# Nanobody variants against a Micromonospora barstar-domain protein

The nanobody covers a largely helical surface of a barstar (barnase inhibitor) domain-containing protein from Micromonospora, where exposed hydrophobic side chains lie among aspartates and arginines. All structures and effects on binding described here are computed, and none is measured in a laboratory.

Target sequence: MVDEHAGRVPDWLIVCHDGDLDVSGAVVLAGATTRTRAGFFAALASVLALPAYLGETWDALSDVLRDRLDAGPLTVLITDAGQLLVDEPSDQHGLLLAVLGDLATSAPHPLRVVLNETAPS

Starting nanobody: EVQLVESGGGLVQPGRSLTLSCAASGFPDPDPLMGWYRQAPGKQRELVAAIGTTEPIYADSVKGRFTISRDNAKNSIYLQMNSLRPEDTALYYCARFDYEGLDDTIVWGQGTQVTVSS

Structure prediction before any mutation:
């Protein structure tokens, strides 16, 4: 499968525009909750039952997700993903993806991330 | 034309320090997201550190020993590597990230070799 658009999407990342996407076994983050870094961390901690002390840094996120991936595979679906980190400086989206990519290539179990960029109507 | 030129690699003894430099040219962006990756023989290329407009990020294996920094006046980033270990031996690449995380749009330097051995 080759992406016919500019750039190549990594194997662990799926970007789609499907209004009713259902991904079996995925933990789901509502895009509206992920507009800031703090919101993203809170939403993720909630759905994964992570410690209330989820650090405020990308490094802390990496540590916690690596521990989770030690226990088994993880698929994360972000709905309305056009909202992801839009209230943060633009480089924060790229930093998040760099962290997730490092995890996807180094962790013992698979990480998959689905970004569904369809806005609710 | 966008170019990344690394320097500063070499052969050092364990426990010593080394500073890598990466000069960027041709970028229109004032604050590009940049970083360092490394690849040891027979291993996948792995993230070492990245720096944007907020706090840097580091791989677990280098936290507390390596520091990434940026000099915007020189369009350069640096990697200060302290307390070097033999397992830090690798070809180190400077990278400019795509904000959308697309693998084939990352700009890579040529690499600079770091060898840590007695």
């Amino acid at each position: 499968m080759v992406d016919e658009h500019a750039g190549r999407v990594p194997d662990w990342l799926i970007v789609c525009h499907d209004g009713d996407l259902d991904v079996s076994g995925a933990v789901v983050l509502a895009g509206a909750t992920t507009r800031t870094r703090a919101g993203f961390f809170a939403a993720l901690a909630s759905v994964l039952a992570l410690p209330a002390y989820l650090g405020e840094t990308w490094d802390a996120l990496s540590d916690v997700l690596r521990d989770r991936l030690d226990a088994g595979p993880l698929t994360v679906l972000i709905t309305d993903a056009g909202q992801l980190l839009v209230d943060e400086p633009s480089d924060q989206h790229g930093l998040l993806l760099a962290v997730l990519g490092d995890l996807a290539t180094s962790a013992p179990h698979p990480l998959r991330v689905v970004l569904n960029e369809t806005a609710p109507s | 034309e966008v170019q990344l030129v690394e320097s500063g690699g070499g052969l050092v003894q364990p426990g010593r320090s080394l500073t890598l430099s990466c000069a960027a040219s041709g970028f229109p962006d004032p604050d590009p997201l940049m970083g360092w990756y490394r690849q040891a023989p027979g291993k996948q290329r792995e993230l070492v550190a990245a720096i944007g407009t907020t706090e840097p990020i580091y791989a677990d294996s280098v936290k507390g020993r390596f520091t990434i920094s940026r000099d915007n006046a020189k369009n350069s980033i640096y990697l200060q590597m302290n307390s070097l270990r033999p397992e830090d031996t690798a070809l180190y690449y400077c990278a400019r990230f795509d904000y959308e995380g697309l693998d084939d749009t990352i700009v890579w330097g040529q690499g600079t070799q770091v060898t840590v051995s007695s």

Numbering is sequential along each chain and follows no antibody scheme. In the starting model, binder L33 and I57 cover target W58, G94, L95 and V99, while binder T53 hydrogen-bonds to target D91. Each design is made from the incumbent, the best binder so far, and compared with it.

## 1. G52E+I57L

G52E+I57L is predicted to be a large regression from the incumbent. In CDR2, G52 originally grazes target D91, and I57 rests on target W58, L95 and V99. The variant cannot be placed reliably. Glutamate may crowd the interface and repel the aspartate, although the two edits are not separated.

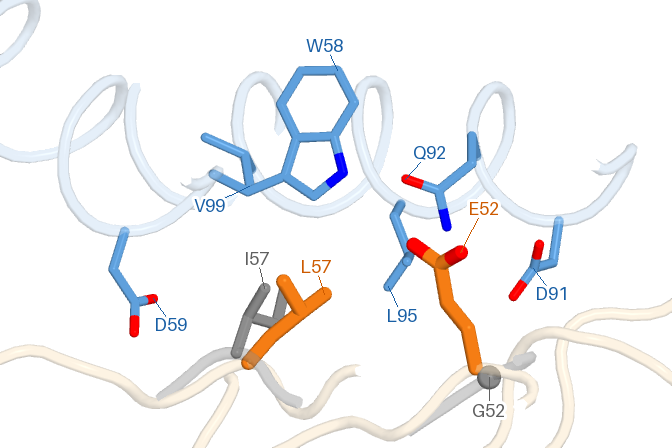
G52E+I57L overlaid on the earlier pose near target W58, D91 and L95, with old side chains gray, new ones orange and target residues blue. Only one of the repeated predictions is pictured each time, with dashes for its possible hydrogen bonds; the text counts only contacts that most of the models share.

## 2. Y99F+L102S

Predicted binding after Y99F+L102S is weaker. In the incumbent's CDR3, Y99 lies against target D91 and shares a backbone hydrogen bond with target G94, while L102 contacts target V9. The edits remove a hydroxyl and a hydrophobic side chain, but without a dependable pose neither can be blamed.

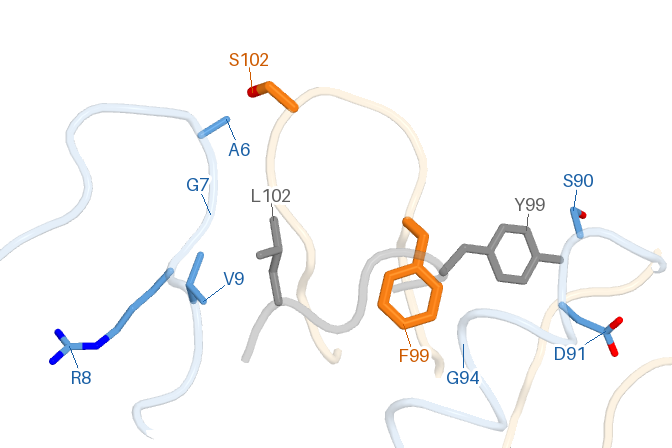
Y99F+L102S overlaid on the earlier pose near target V9, D91 and G94.

## 3. G101M

The G101M variant is modelled as an equivalent binder. Glycine in CDR3 only brushes target P10 and L97, whereas methionine settles against that leucine. There appears to be room for a side chain but little reward, and the starting design remains the incumbent.

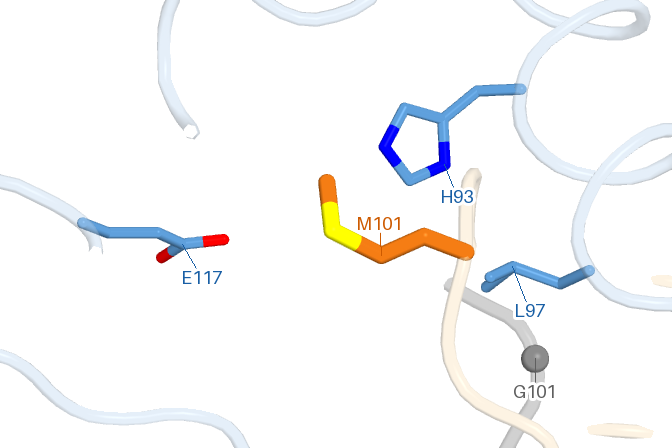
G101M beside target H93, L97 and E117.

## 4. A50Y+I57W

The computed effect of A50Y+I57W on binding is strongly detrimental. Beforehand, A50 sits at the edge of target L95, and I57 covers target W58, L95 and V99. No reliable pose emerges afterward, suggesting that this part of CDR2 cannot accommodate one or both aromatic rings.

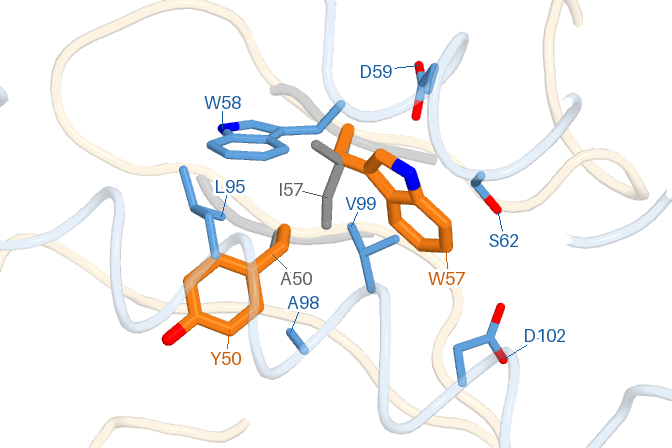
A50Y+I57W overlaid on the earlier pose near target W58, L95 and V99.

## 5. P32R+L33A

P32R+L33A is predicted to stabilize the complex and becomes the incumbent. In CDR1, P32 has no steady contact, while arginine just reaches target D91. Position 33 keeps target L95 but trades target G94 for D91.

The binder shifts, bringing its D31, F97 and Y99 to target S90, A98 and H93, respectively. Losses include the salt bridge from binder E55 to target R37. The smaller alanine may allow this reseating, but neither edit is tested alone.

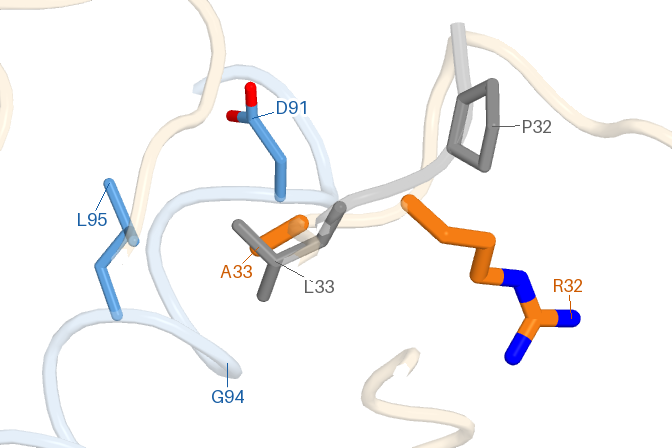
P32R+L33A beside target D91, G94 and L95.

## 6. P56H+I57N

P56H+I57N brings essentially no predicted change from the incumbent and is not kept. Position 56 stays in marginal contact with target D59, and asparagine at 57 retains target V99 but loses target W58. The salt bridge from binder E55 to target R37 returns, which may offset the reduced packing.

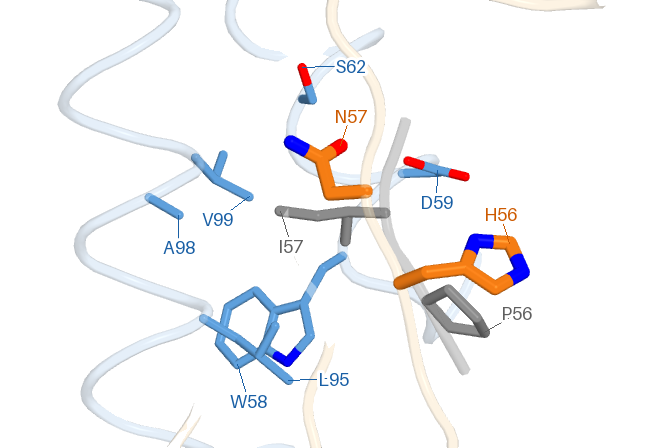
P56H+I57N beside target W58, D59 and V99.

## 7. G52I

Binding after G52I is expected to be far weaker. Glycine lies just within reach of target D91 and L95, and the isoleucine variant has no trustworthy placement. This single edit suggests that position 52 needs glycine's small size or backbone freedom, since even an uncharged replacement fares badly.

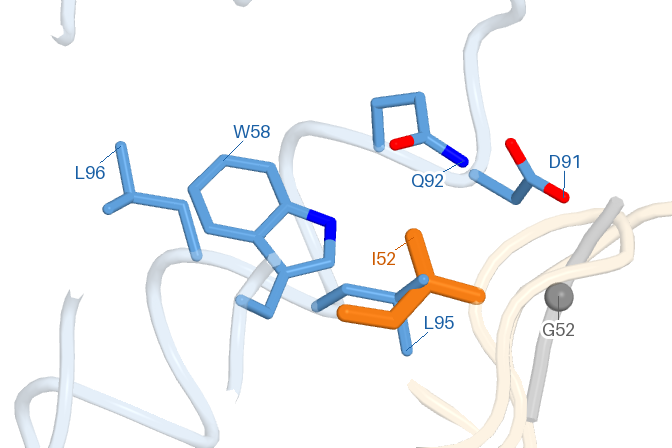
G52I overlaid on the earlier pose near target W58, D91 and L95.

## 8. P56A

The P56A variant is modelled as a greatly improved binder and is carried forward. Both proline and alanine only skim target D59, so local contacts do not explain the gain. The pose shifts: binder D29 and R32 engage target S90 in place of binder D31, and binder A33 adds target G94. Releasing proline's backbone constraint may let the loops seat better.

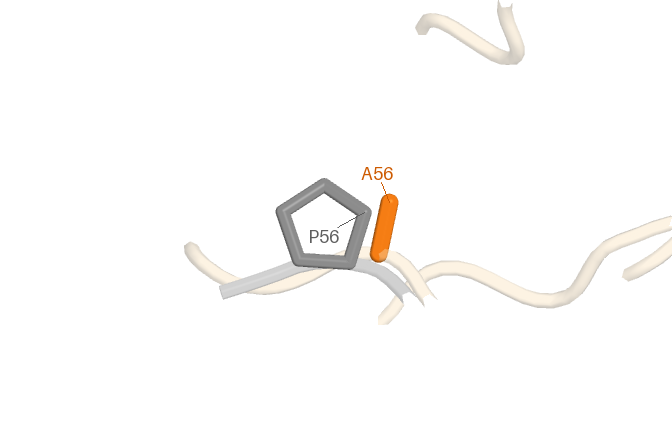
P56A, with no target residue close enough to be drawn.

## 9. A33N+D104M

A33N+D104M is predicted to destabilize the complex severely. Asparagine gains a hydrogen bond to the backbone of target D91 but gives up alanine's contact with target L95. Methionine at 104 keeps target L97 and adds target P10, while binder D29 and R32 both lose target S90. A polar group may suit position 33 poorly, though D104M could also contribute.

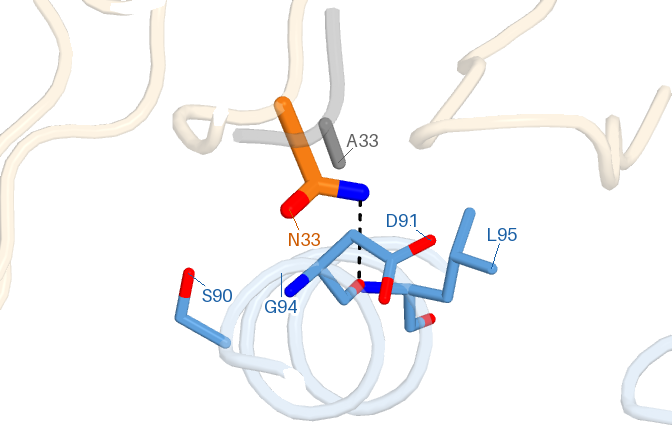
A33N beside target S90, D91, G94 and L95.

## 10. A33S

The modelled effect of A33S on binding is detrimental. Like asparagine, serine hydrogen-bonds to the backbone of target D91 and loses target L95. Binder D29 and F97 also part from target S90 and A98. With the edit isolated, the likely reading is that the new hydrogen bond does not repay the lost nonpolar packing.

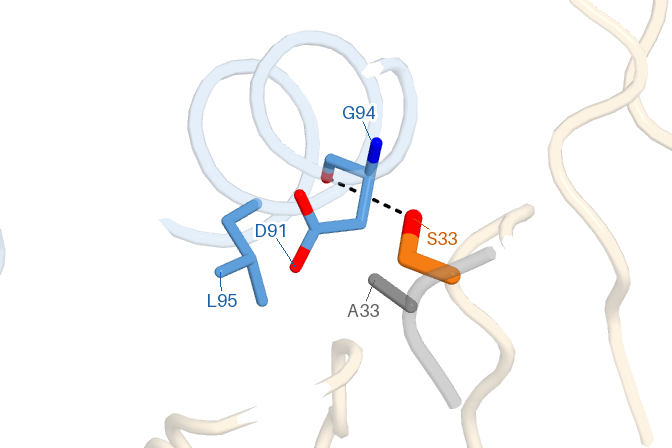
A33S beside target D91, G94 and L95.

## 11. L102I+D103I

L102I+D103I is a predicted improvement on the incumbent and replaces it. Isoleucine at 102 keeps leucine's contacts with target V15, A81 and E117 and adds target L115. Position 103 has no steady contact before or after. A closer hydrophobic fit to the target's strands could explain the gain, as could removing a negative charge from a binder that faces an acidic protein.

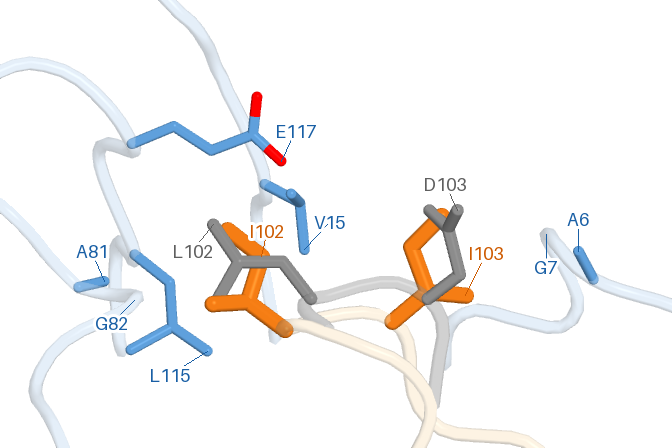
L102I+D103I near target V15, A81, L115 and E117.

## 12. T53E

Predicted binding after T53E is about the same, so threonine stays. Glutamate loses the side-chain hydrogen bond to target D91 but preserves the backbone one. The backbone interaction therefore seems the more relevant at this CDR2 position.

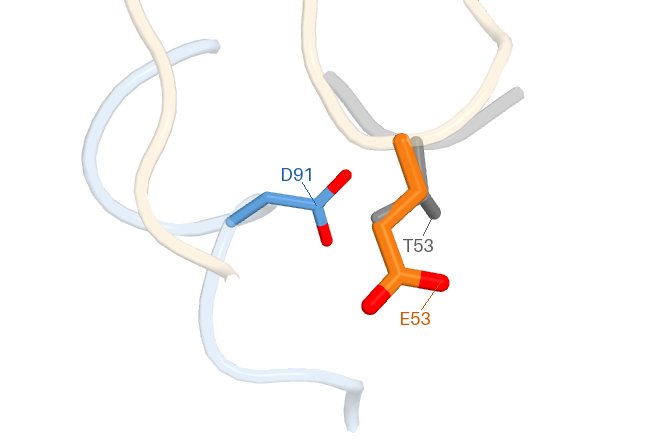
T53E beside target D91.

## 13. E55Y+F97W

The E55Y+F97W variant is computed to be a severely impaired binder. Tyrosine still lies against target T57 and W58, but lacks glutamate's salt bridge to target R37 and its hydrogen bond to the target W58 backbone. Tryptophan at 97 retains target G94 and A98, while binder K63 loses its salt bridge to target D63. The missing polar links are a plausible cause, although tryptophan's bulk cannot be excluded.

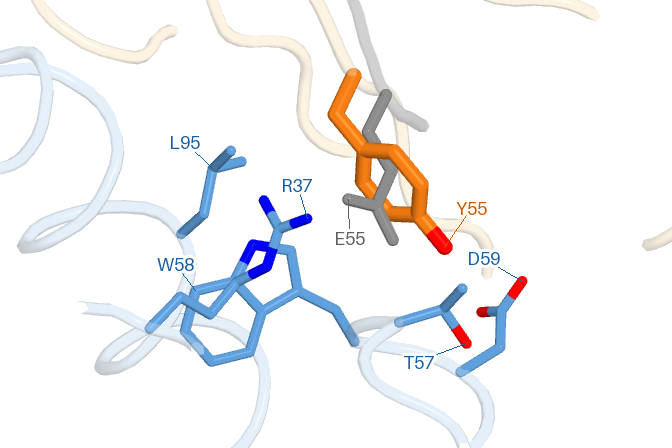
E55Y beside target R37, T57 and W58.

## 14. I57T+Y99F

The predicted effect of I57T+Y99F on binding is neutral, and the incumbent stands. Isoleucine contacts target W58, D59, A98 and V99, whereas threonine keeps the valine and hydrogen-bonds to the aspartate, perhaps an even trade. Either ring at 99 rests on target H93, so the hydroxyl appears dispensable here.

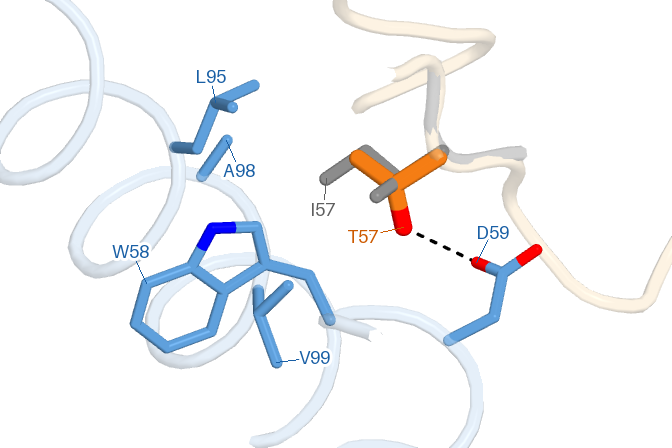
I57T beside target W58, D59 and V99.

## 15. G52M

G52M is expected to destabilize the complex greatly. Glycine's light contact with target D91 and L95 gives way to a model with no credible pose. Flexible methionine fares like branched isoleucine and the earlier glutamate variant, supporting the inference that this site cannot take a large side chain.

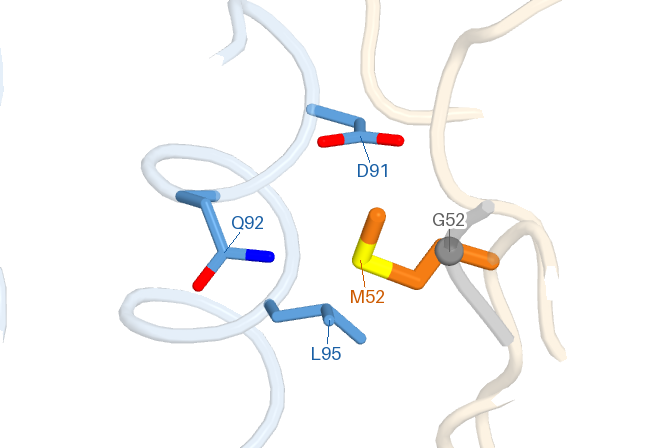
G52M overlaid on the earlier pose near target D91, Q92 and L95.

## 16. D31Q

D31Q leaves the predicted stability of the complex about unchanged and is not adopted. Aspartate in CDR1 grazes target S90 and D91, and glutamine adds only a glancing contact with target P89. The charge at this peripheral position seems to matter little.

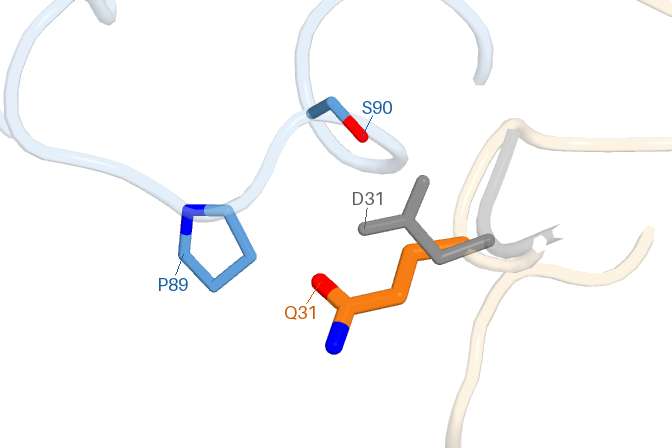
D31Q beside target P89 and S90.

## What the target wants from a binder

The best design carries P32R+L33A+P56A+L102I+D103I. It is predicted to bind far better than the start, through a confidently modelled interface.

Final sequence: EVQLVESGGGLVQPGRSLTLSCAASGFPDPDRAMGWYRQAPGKQRELVAAIGTTEAIYADSVKGRFTISRDNAKNSIYLQMNSLRPEDTALYYCARFDYEGIIDTIVWGQGTQVTVSS

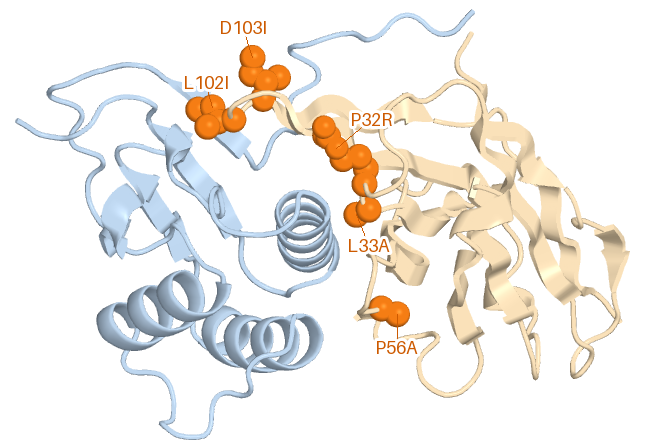
The final complex, with the target pale blue, the binder pale orange and side chains that differ from the start as orange spheres.

The predictions favor small residues facing target D91 and L95: alanine at binder position 33 and glycine at 52. They also prefer alanine to proline at 56, which gives the largest gain despite little contact. Along the same target helix, binder F97 covers target G94 and A98, and an aromatic ring at 99 meets target H93. Hydrophobic I102, introduced together with I103, extends the binder onto target V15 and L115.

The favored polar links run from binder E55 to target R37 and the W58 backbone, from the binder backbone at 53 to target D91, and from framework D60 and K63 to target R66 and D63. Binder positions 31, 53 and 101 tolerate the substitutions tried, and 57 accepts asparagine or threonine in the pairs tested.

The predictions argue against large side chains at binder position 52 and polar ones at 33, even when the latter add a hydrogen bond. They also disfavor the paired aromatic replacements at 50 and 57, and at 55 and 97.